Client: The target, an HTH luxR-type domain-containing protein from Streptosporangiales, ends in an isoleucine that lies within the nanobody's modelled site. How does the binder meet it?

The target is: MEQATLVRRTAKDPGTPLMREGIAPAPVTVPDPGKNFPVSLTDDELQLLAEIATGVTTDVAARRLELSARTLRRRLRAICDQLGVNTPIEAVVWAARKQLI

The starting nanobody is: QVQLVESGGGLVQAGGSLRLSCAASGSITRIYNYGWYRQAPGKQRELVAAITLLGGANYADSVKGRFTISRGNAKNTVYLQMNSLSVEDTAVYYCAAASRAIRPLSSDPDGWQYWGQGTQVTVSS

Computed backbone of the complex, before any changes:
């Protein structure tokens, strides 16, 4: 009996013509403007970018953040991958344009 | 430890303007974000505006277009220019500072490590 119930049952969008729905909803490739916010950095990630944005070397930034330089570079690469950019300066520009740093 | 001291509050007629200042002093390491909060009688403290290390400014919807936050990089000071004031802006205004980066418009006050004592702004009709 419960049916269907939990899954939220309620909402089914089925009425629709079955596209390959659901299954591939890892949709995020391109967020809808205004409705979905595509990428969000954590406060720790913003702090890494803010230090890089002050213009110091990666080694100086790592020391201020109490990280090894290797760890900082790894985390910057992950941020770049998450944002779809190639270099930390591009990530800094993105964050600055969003008023996040 | 950082100390924050606000100034510039007072009584103003509706439609008028005030400029608040907040000076940070003490053992200042790096202040990533400043914010202005306000608390009206009987209400919870709310974020009004925040500014990041690089000058990114963010505002609550209720003040957008009327208030401007800025910071003086050399003076460890943050300002709030308040224009077109109405009685709903009456509150104690608090300066806040964060020595770690935080999302500028987070409503969670726990992200801010330092707070001023507040300055009263009263808007009369």
């Amino acid at each position: 009996m419960e049916q269907a119930t939990l899954v939220r049952r309620t909402a089914k969008d089925p009425g629709t013509p079955l596209m390959r729905e659901g299954i591939a909803p890892a949709p995020v490739t391109v967020p809808d403007p205004g409705k979905n916010f595509p990428v969000s950095l954590t406060d720790d990630e913003l702090q890494l970018l803010a230090e890089i944005a002050t213009g110091v070397t990666t080694d100086v930034a790592a020391r201020r953040l109490e990280l090894s330089a290797r760890t900082l570079r790894r985390r910057l690469r992950a941020i770049c991958d998450q944002l779809g950019v190639n270099t930390p300066i591009e990530a800094v520009v993105w964050a600055a344009r969003k008023q996040l740093i | 430890q950082v100390q924050l001291v606000e100034s510039g509050g007072g009584l103003v007629q509706a439609g008028g303007s005030l400029r608040l200042s907040c000076a940070a002093s003490g053992s200042i390491t790096r202040i990533y974000n400043y914010g202005w909060y306000r608390q009206a009688p009987g209400k919870q403290r709310e974020l009004v505006a925040a500014i990041t290390l690089l000058g990114g400014a963010n505002y609550a919807d209720s003040v957008k277009g009327r208030f401007t936050i800025s910071r003086g990089n050399a003076k460890n000071t943050v300002y709030l220019q308040m224009n077109s004031l109405s009685v709903e802006d009456t509150a104690v205004y608090y300066c806040a500072a964060a020595s770690r980066a935080i999302r500028p418009l987070s409503s969670d006050p726990d992200g801010w490590q330092y707070w001023g004592q507040g300055t009263q702004v009263t808007v009369s009709s």

Consultant: Every structure and binding outcome here is computed rather than measured. Numbering runs sequentially along each chain, with no antibody scheme. That isoleucine, target I101, lies against binder T52 and L54 in CDR2. In CDR1, binder R30 and Y32 engage target E51. In CDR3, binder R100 and R103 form salt bridges with target D44 and D43, respectively.

Client: What do R100Q and R103Y do in CDR3?

Consultant: Predicted affinity decreases sharply. The arginines pair with target D44 and D43, and neither neutral replacement can form a salt bridge. Lost charge pairing is a plausible cause, though the candidate cannot be placed reliably.

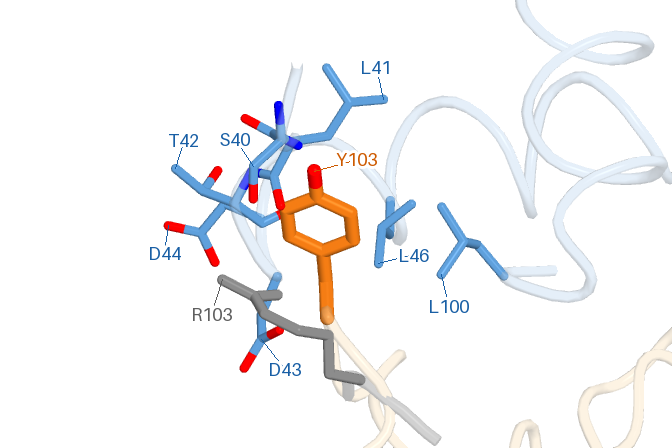
R103Y is overlaid on the earlier pose near target L41 and D43, with the old side chain gray, the new one orange and target residues blue. The close-ups each come from a single predicted structure, whose polar contacts are dashed; the discussion ignores those that don't recur across predictions.

Client: And R100K with A101D?

Consultant: That is a large predicted loss, with no dependable placement. Lysine keeps the charge facing target D44, but binder A101 rests against target L46 and Q47. An aspartate there may be poorly tolerated beside a leucine on an already acidic helix.

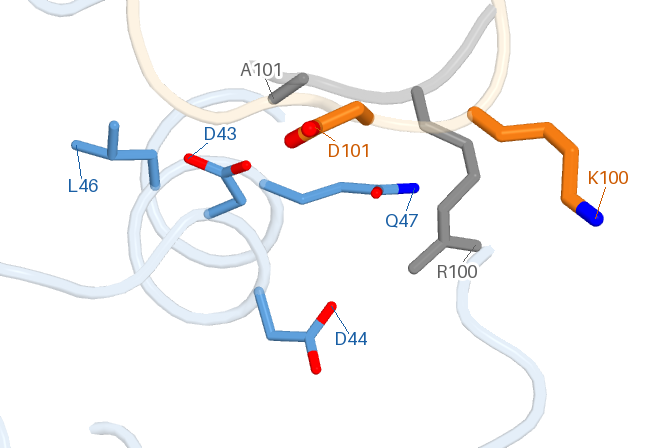
A101D and R100K are overlaid on the earlier pose near target D44, L46 and Q47.

Client: What about Y32I in CDR1 with R103Q?

Consultant: Predicted affinity is about unchanged, so the incumbent stays. Binder Y32 lies against target Q47, A50 and E51, hydrogen-bonding to E51; isoleucine only grazes Q47 and A50. Glutamine gives up the bonds to target D43 and the L41 backbone, and binder A57 loses its backbone bond to target Q99. Apparently these bonds are not indispensable.

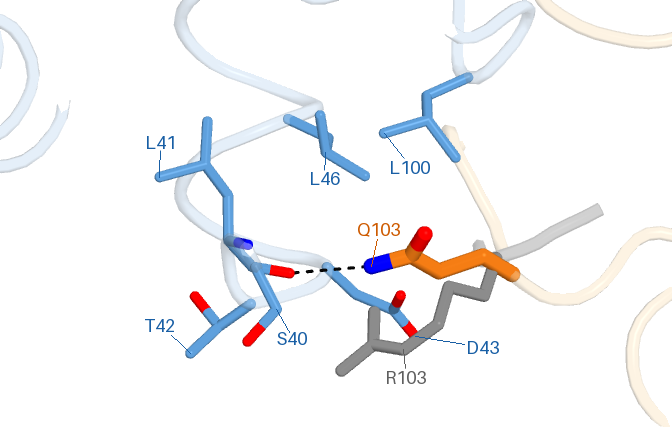
R103Q is shown near target L41, D43 and L46.

Client: How do Y32T and I102A fare?

Consultant: They come out far behind in the prediction, and the binding geometry is uncertain. Threonine probably covers less of the target helix than tyrosine. Binder I102 only brushes target D43, but might help shape CDR3.

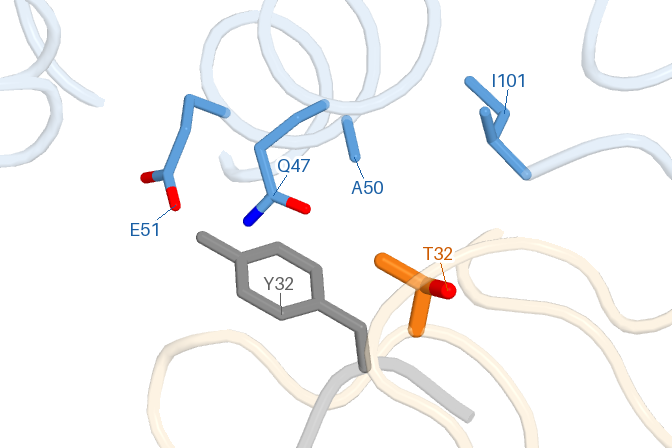
Y32T is shown near target Q47, A50 and E51.

Client: What about G55L and N58H in CDR2, plus R103L?

Consultant: This candidate is predicted to bind much more weakly, with no trustworthy pose. Binder G55 has no steady contact, and N58 hardly reaches target Q99. Leucine cannot pair with target D43, but the R103Q candidate tolerates losing that bridge, so the CDR2 edits may contribute.

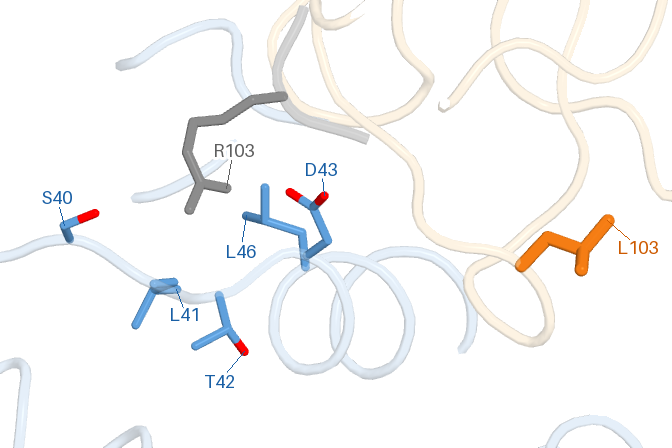
R103L is overlaid on the earlier pose near target L41 and D43.

Client: And T52I with L54R?

Consultant: Predicted affinity decreases steeply, and the new contacts are unresolved. Binder T52 hydrogen-bonds to the backbone of target I101, which isoleucine's side chain cannot do. Binder L54 nestles against target A53 and I101, a nonpolar patch probably unsuited to arginine.

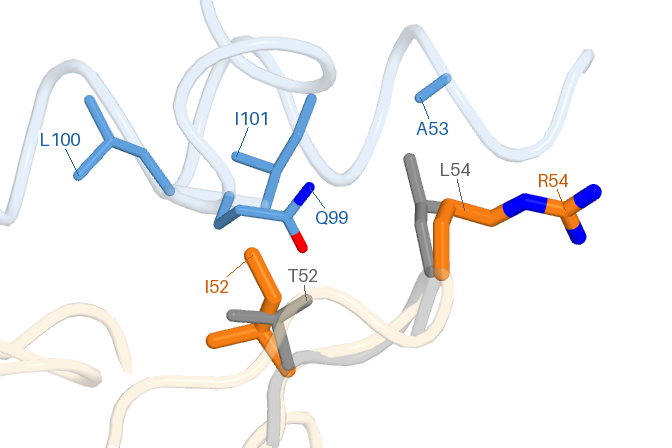
L54R and T52I are overlaid on the earlier pose near target A53 and I101.

Client: What happens with L53E, L54F and A101S?

Consultant: A large predicted loss follows, without a settled pose. Binder L53 skims target A50 and T54, and glutamate adds charge there. Phenylalanine may crowd target A53 and I101, while serine adds polarity near target L46. Any of these could matter.

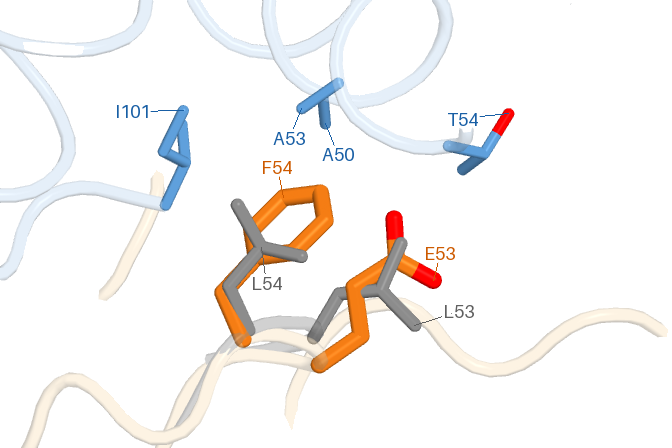
L54F and L53E are overlaid on the earlier pose near target A50, A53, T54 and I101.

Client: How about Y32S, G55S and I102V?

Consultant: The candidate falls far behind in the prediction and has no reliable placement. Of the replaced residues, only binder Y32 makes substantial contact, so losing its ring against target Q47, A50 and E51 is the simplest guess.

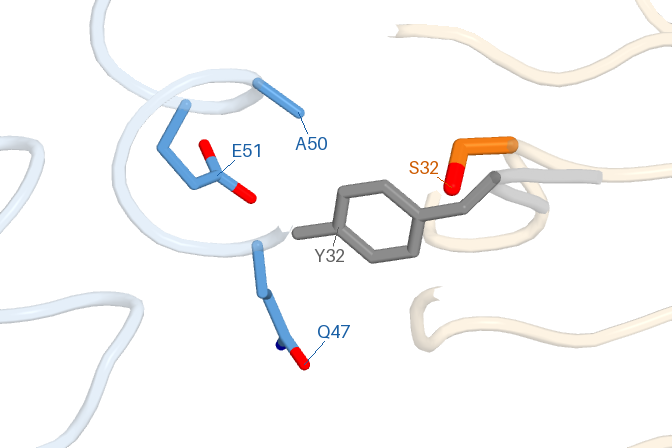
Y32S is overlaid on the earlier pose near target Q47, A50 and E51.

Client: And Y32R with R103Y?

Consultant: Binding is predicted to be much weaker. The ring over target A50 and the charge facing target D43 both go. Arginine could in principle pair with target E51, but no credible pose supports that.

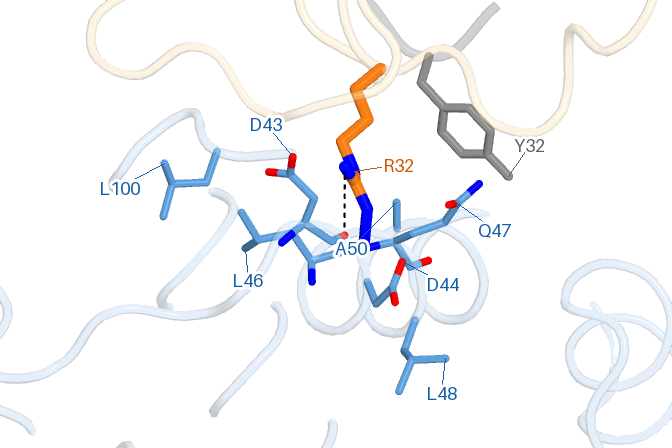
Y32R is shown near target D43, D44, Q47 and A50.

Client: What do L54M and G56F do?

Consultant: Predicted affinity decreases, and the pose is uncertain. Flexible methionine may fit target A53 and I101 less snugly than leucine. Binder G56 sits at the edge of target Q99 and I101, where a ring may lack room.

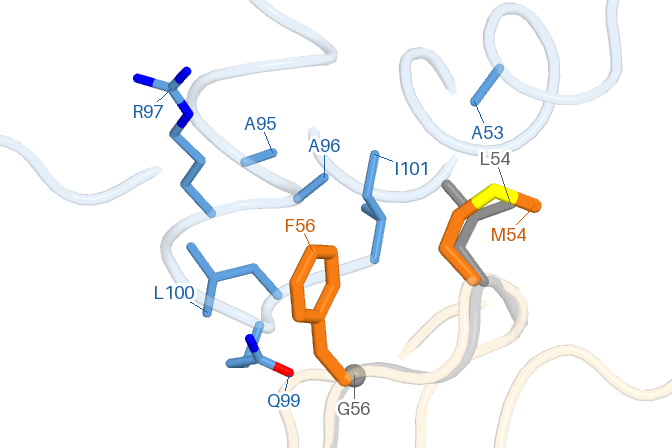
L54M and G56F are overlaid on the earlier pose near target A53, Q99 and I101.

Client: What about Y32F with A101V?

Consultant: Predicted affinity increases, and both edits enter the incumbent. Phenylalanine loses the hydrogen bond to target E51 but lies against A50, E51 and T54. Valine keeps alanine's contacts with target L46 and Q47 and adds a backbone hydrogen bond to Q47. Binder R30 now leans on target R64, while binder A57 loses its bond to target Q99. Better nonpolar fit along the helix may explain the gain, though neither edit is isolated.

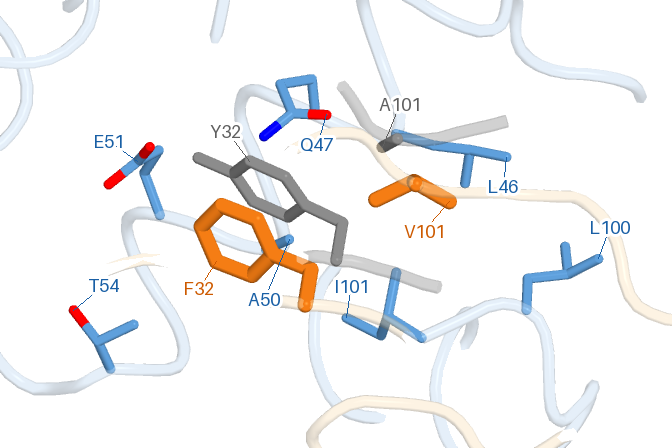
Y32F and A101V are shown near target L46, Q47, A50 and E51.

Client: How do Y34M, R103H and Q113S fare?

Consultant: They come out ahead in the prediction and are carried forward. Histidine trades arginine's bonds to target L41 and D43 for contact with target L100, and the pose shifts. Binder positions 34 in CDR1 and 113 in CDR3 make no steady contact before or after, so the contacts do not clearly explain the gain.

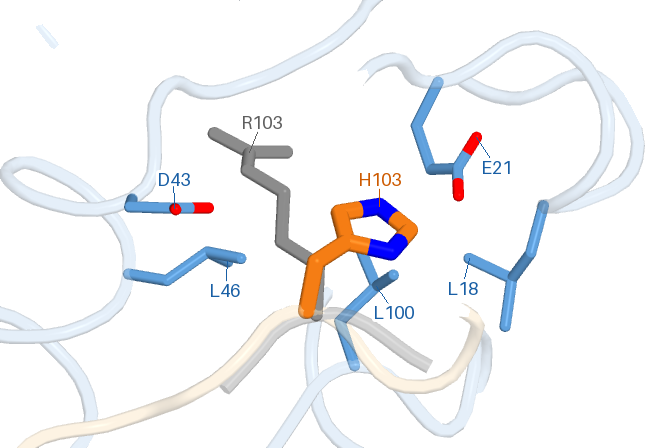
R103H is shown near target D43, L46 and L100, with the old binder overlaid on the new pose.

Client: And F32Y, T52W and P104L?

Consultant: Together they bring a large predicted loss and no dependable pose. Tyrosine restores a hydroxyl near target E51. Tryptophan may be too bulky for threonine's place beside target I101, and replacing the proline against target L100 may loosen CDR3.

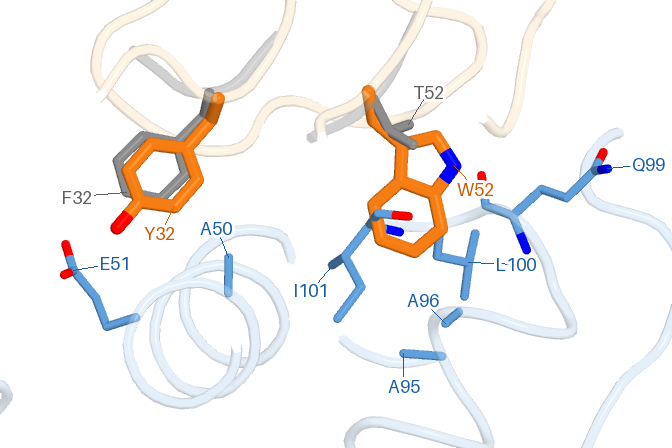
T52W and F32Y are overlaid on the earlier pose near target A50, E51 and I101.

Client: What happens with A57Q and G111K?

Consultant: This candidate is predicted to bind more tightly and becomes the incumbent. Where binder A57 only grazes target Q99, Q57 restores the backbone hydrogen bond. In CDR3, G111 has no steady contact, whereas K111 forms a salt bridge with target D43. That acid regains a positive partner, which plausibly helps, though either edit could be responsible.

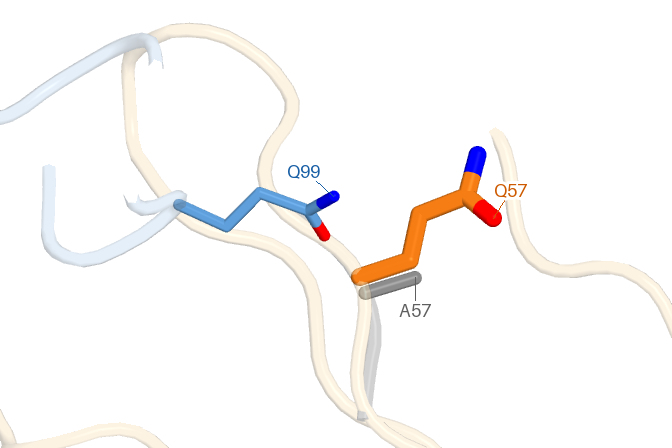
A57Q is shown beside target Q99.

Client: How about T52L with V101L?

Consultant: Predicted affinity decreases greatly. Binder L52 touches target L100 and I101 but lacks threonine's hydrogen bond, while binder L101 keeps valine's contacts. Binder Q57, P104 and K111 lose their respective contacts with target Q99, L100 and D43, suggesting that the added bulk unseats both loops.

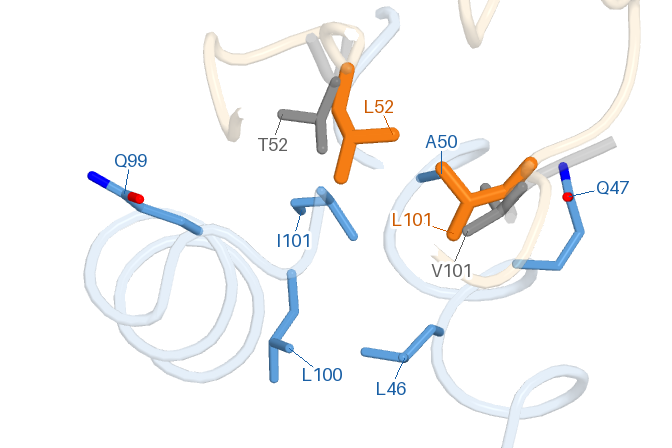
V101L and T52L are shown near target L46, Q47, L100 and I101.

Client: And T52Y with Q57Y?

Consultant: The pair lands far behind in the prediction, with unresolved contacts. The incumbent's residues hydrogen-bond to target I101 and Q99, and two rings may not fit so close to that tail.

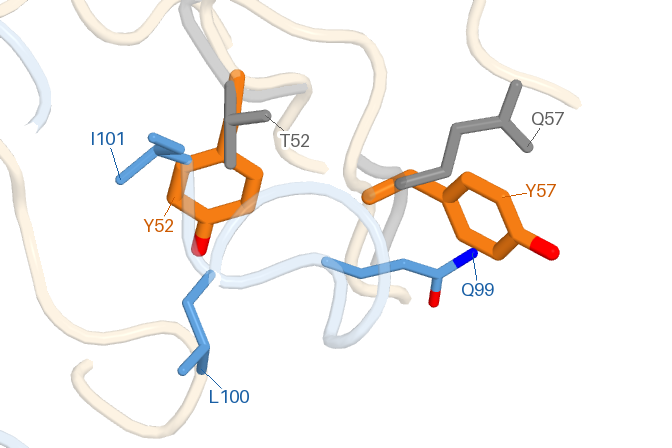
T52Y and Q57Y are shown near target Q99, L100 and I101.

Client: What do R100Y, V101A and P104L do?

Consultant: The predicted loss is large. Tyrosine forfeits the salt bridge to target D44 and only brushes Q47. Alanine keeps contact with target L46 and the backbone bond to Q47, but no longer packs against Q47. Leucine loses proline's contact with target L100. New hydrogen bonds from binder H103 to target L41 and D43 evidently do not compensate.

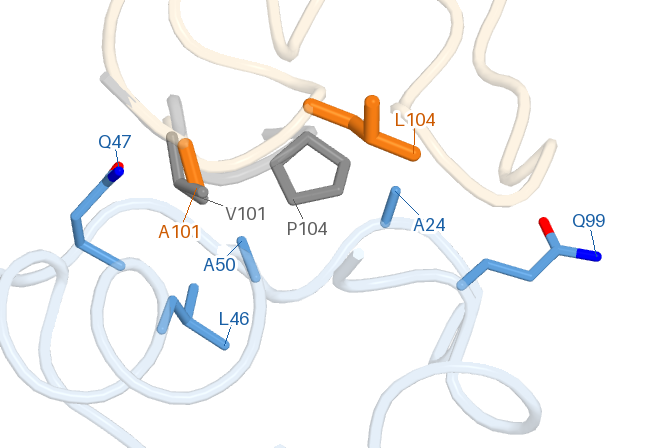
V101A and P104L are shown near target L46, Q47 and Q99, with the old binder overlaid on the new pose.

Client: What about F32Y, M34F and H103R?

Consultant: This candidate is predicted to bind far more weakly. Tyrosine regains its hydrogen bond to target E51, and arginine replaces histidine, by now against target L46, restoring the bonds to L41 and D43. Binder position 34 still makes no steady contact. Binder R30 and P104 lose their packing against target R64 and L100, so the restored bonds may come at the expense of fit.

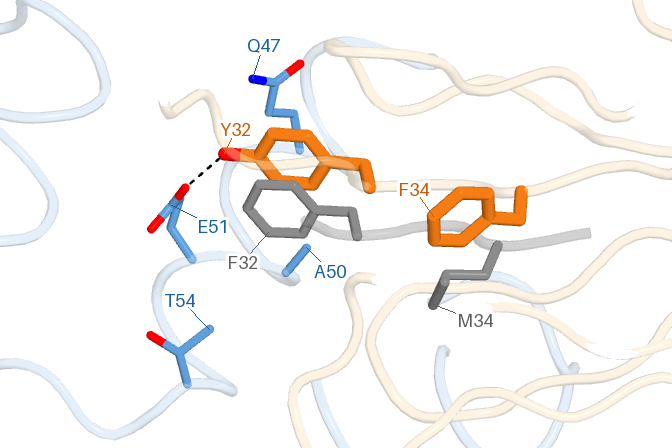
F32Y and M34F are shown near target Q47, A50, E51 and T54.

Client: Which design is best overall?

Consultant: The incumbent carrying Y32F, Y34M, A57Q, A101V, R103H, G111K and Q113S comes out far ahead of the start in the prediction, with moderate confidence in its interface.

Its sequence is: QVQLVESGGGLVQAGGSLRLSCAASGSITRIFNMGWYRQAPGKQRELVAAITLLGGQNYADSVKGRFTISRGNAKNTVYLQMNSLSVEDTAVYYCAAASRVIHPLSSDPDKWSYWGQGTQVTVSS

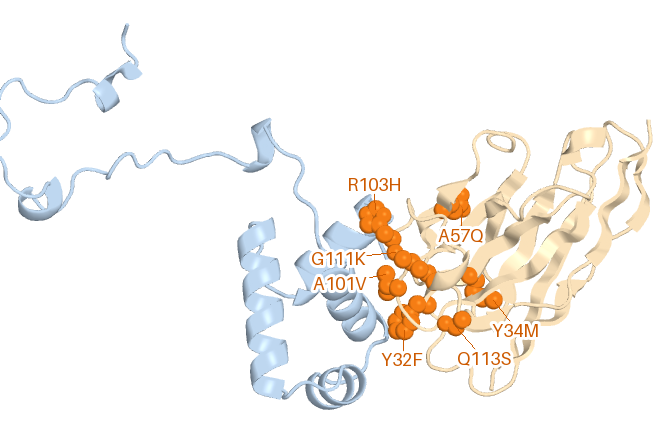
The final complex shows the target in pale blue and the binder in pale orange, with side chains that differ from the start as orange spheres.

Client: What does this target want from a binder?

Consultant: The predictions favor nonpolar contact along the target helix, with binder F32 against A50 and E51, and binder V101 against L46 and Q47. They favor positive partners for its acids: binder R30, R100 and K111 for target E51, D44 and D43. Binder position 103 can do without a salt bridge, as histidine shows. At the target's tail, they favor a small hydrogen-bonding T52 and an aliphatic L54 against target I101, a backbone bond from binder position 57 to target Q99, and binder P104 against target L100.

They argue against larger side chains at binder position 52, replacing L54 or P104, removing the charge at 100, and polar residues at 101 or in place of the ring at 32. Each of those cautions is inferred from edits made in combination.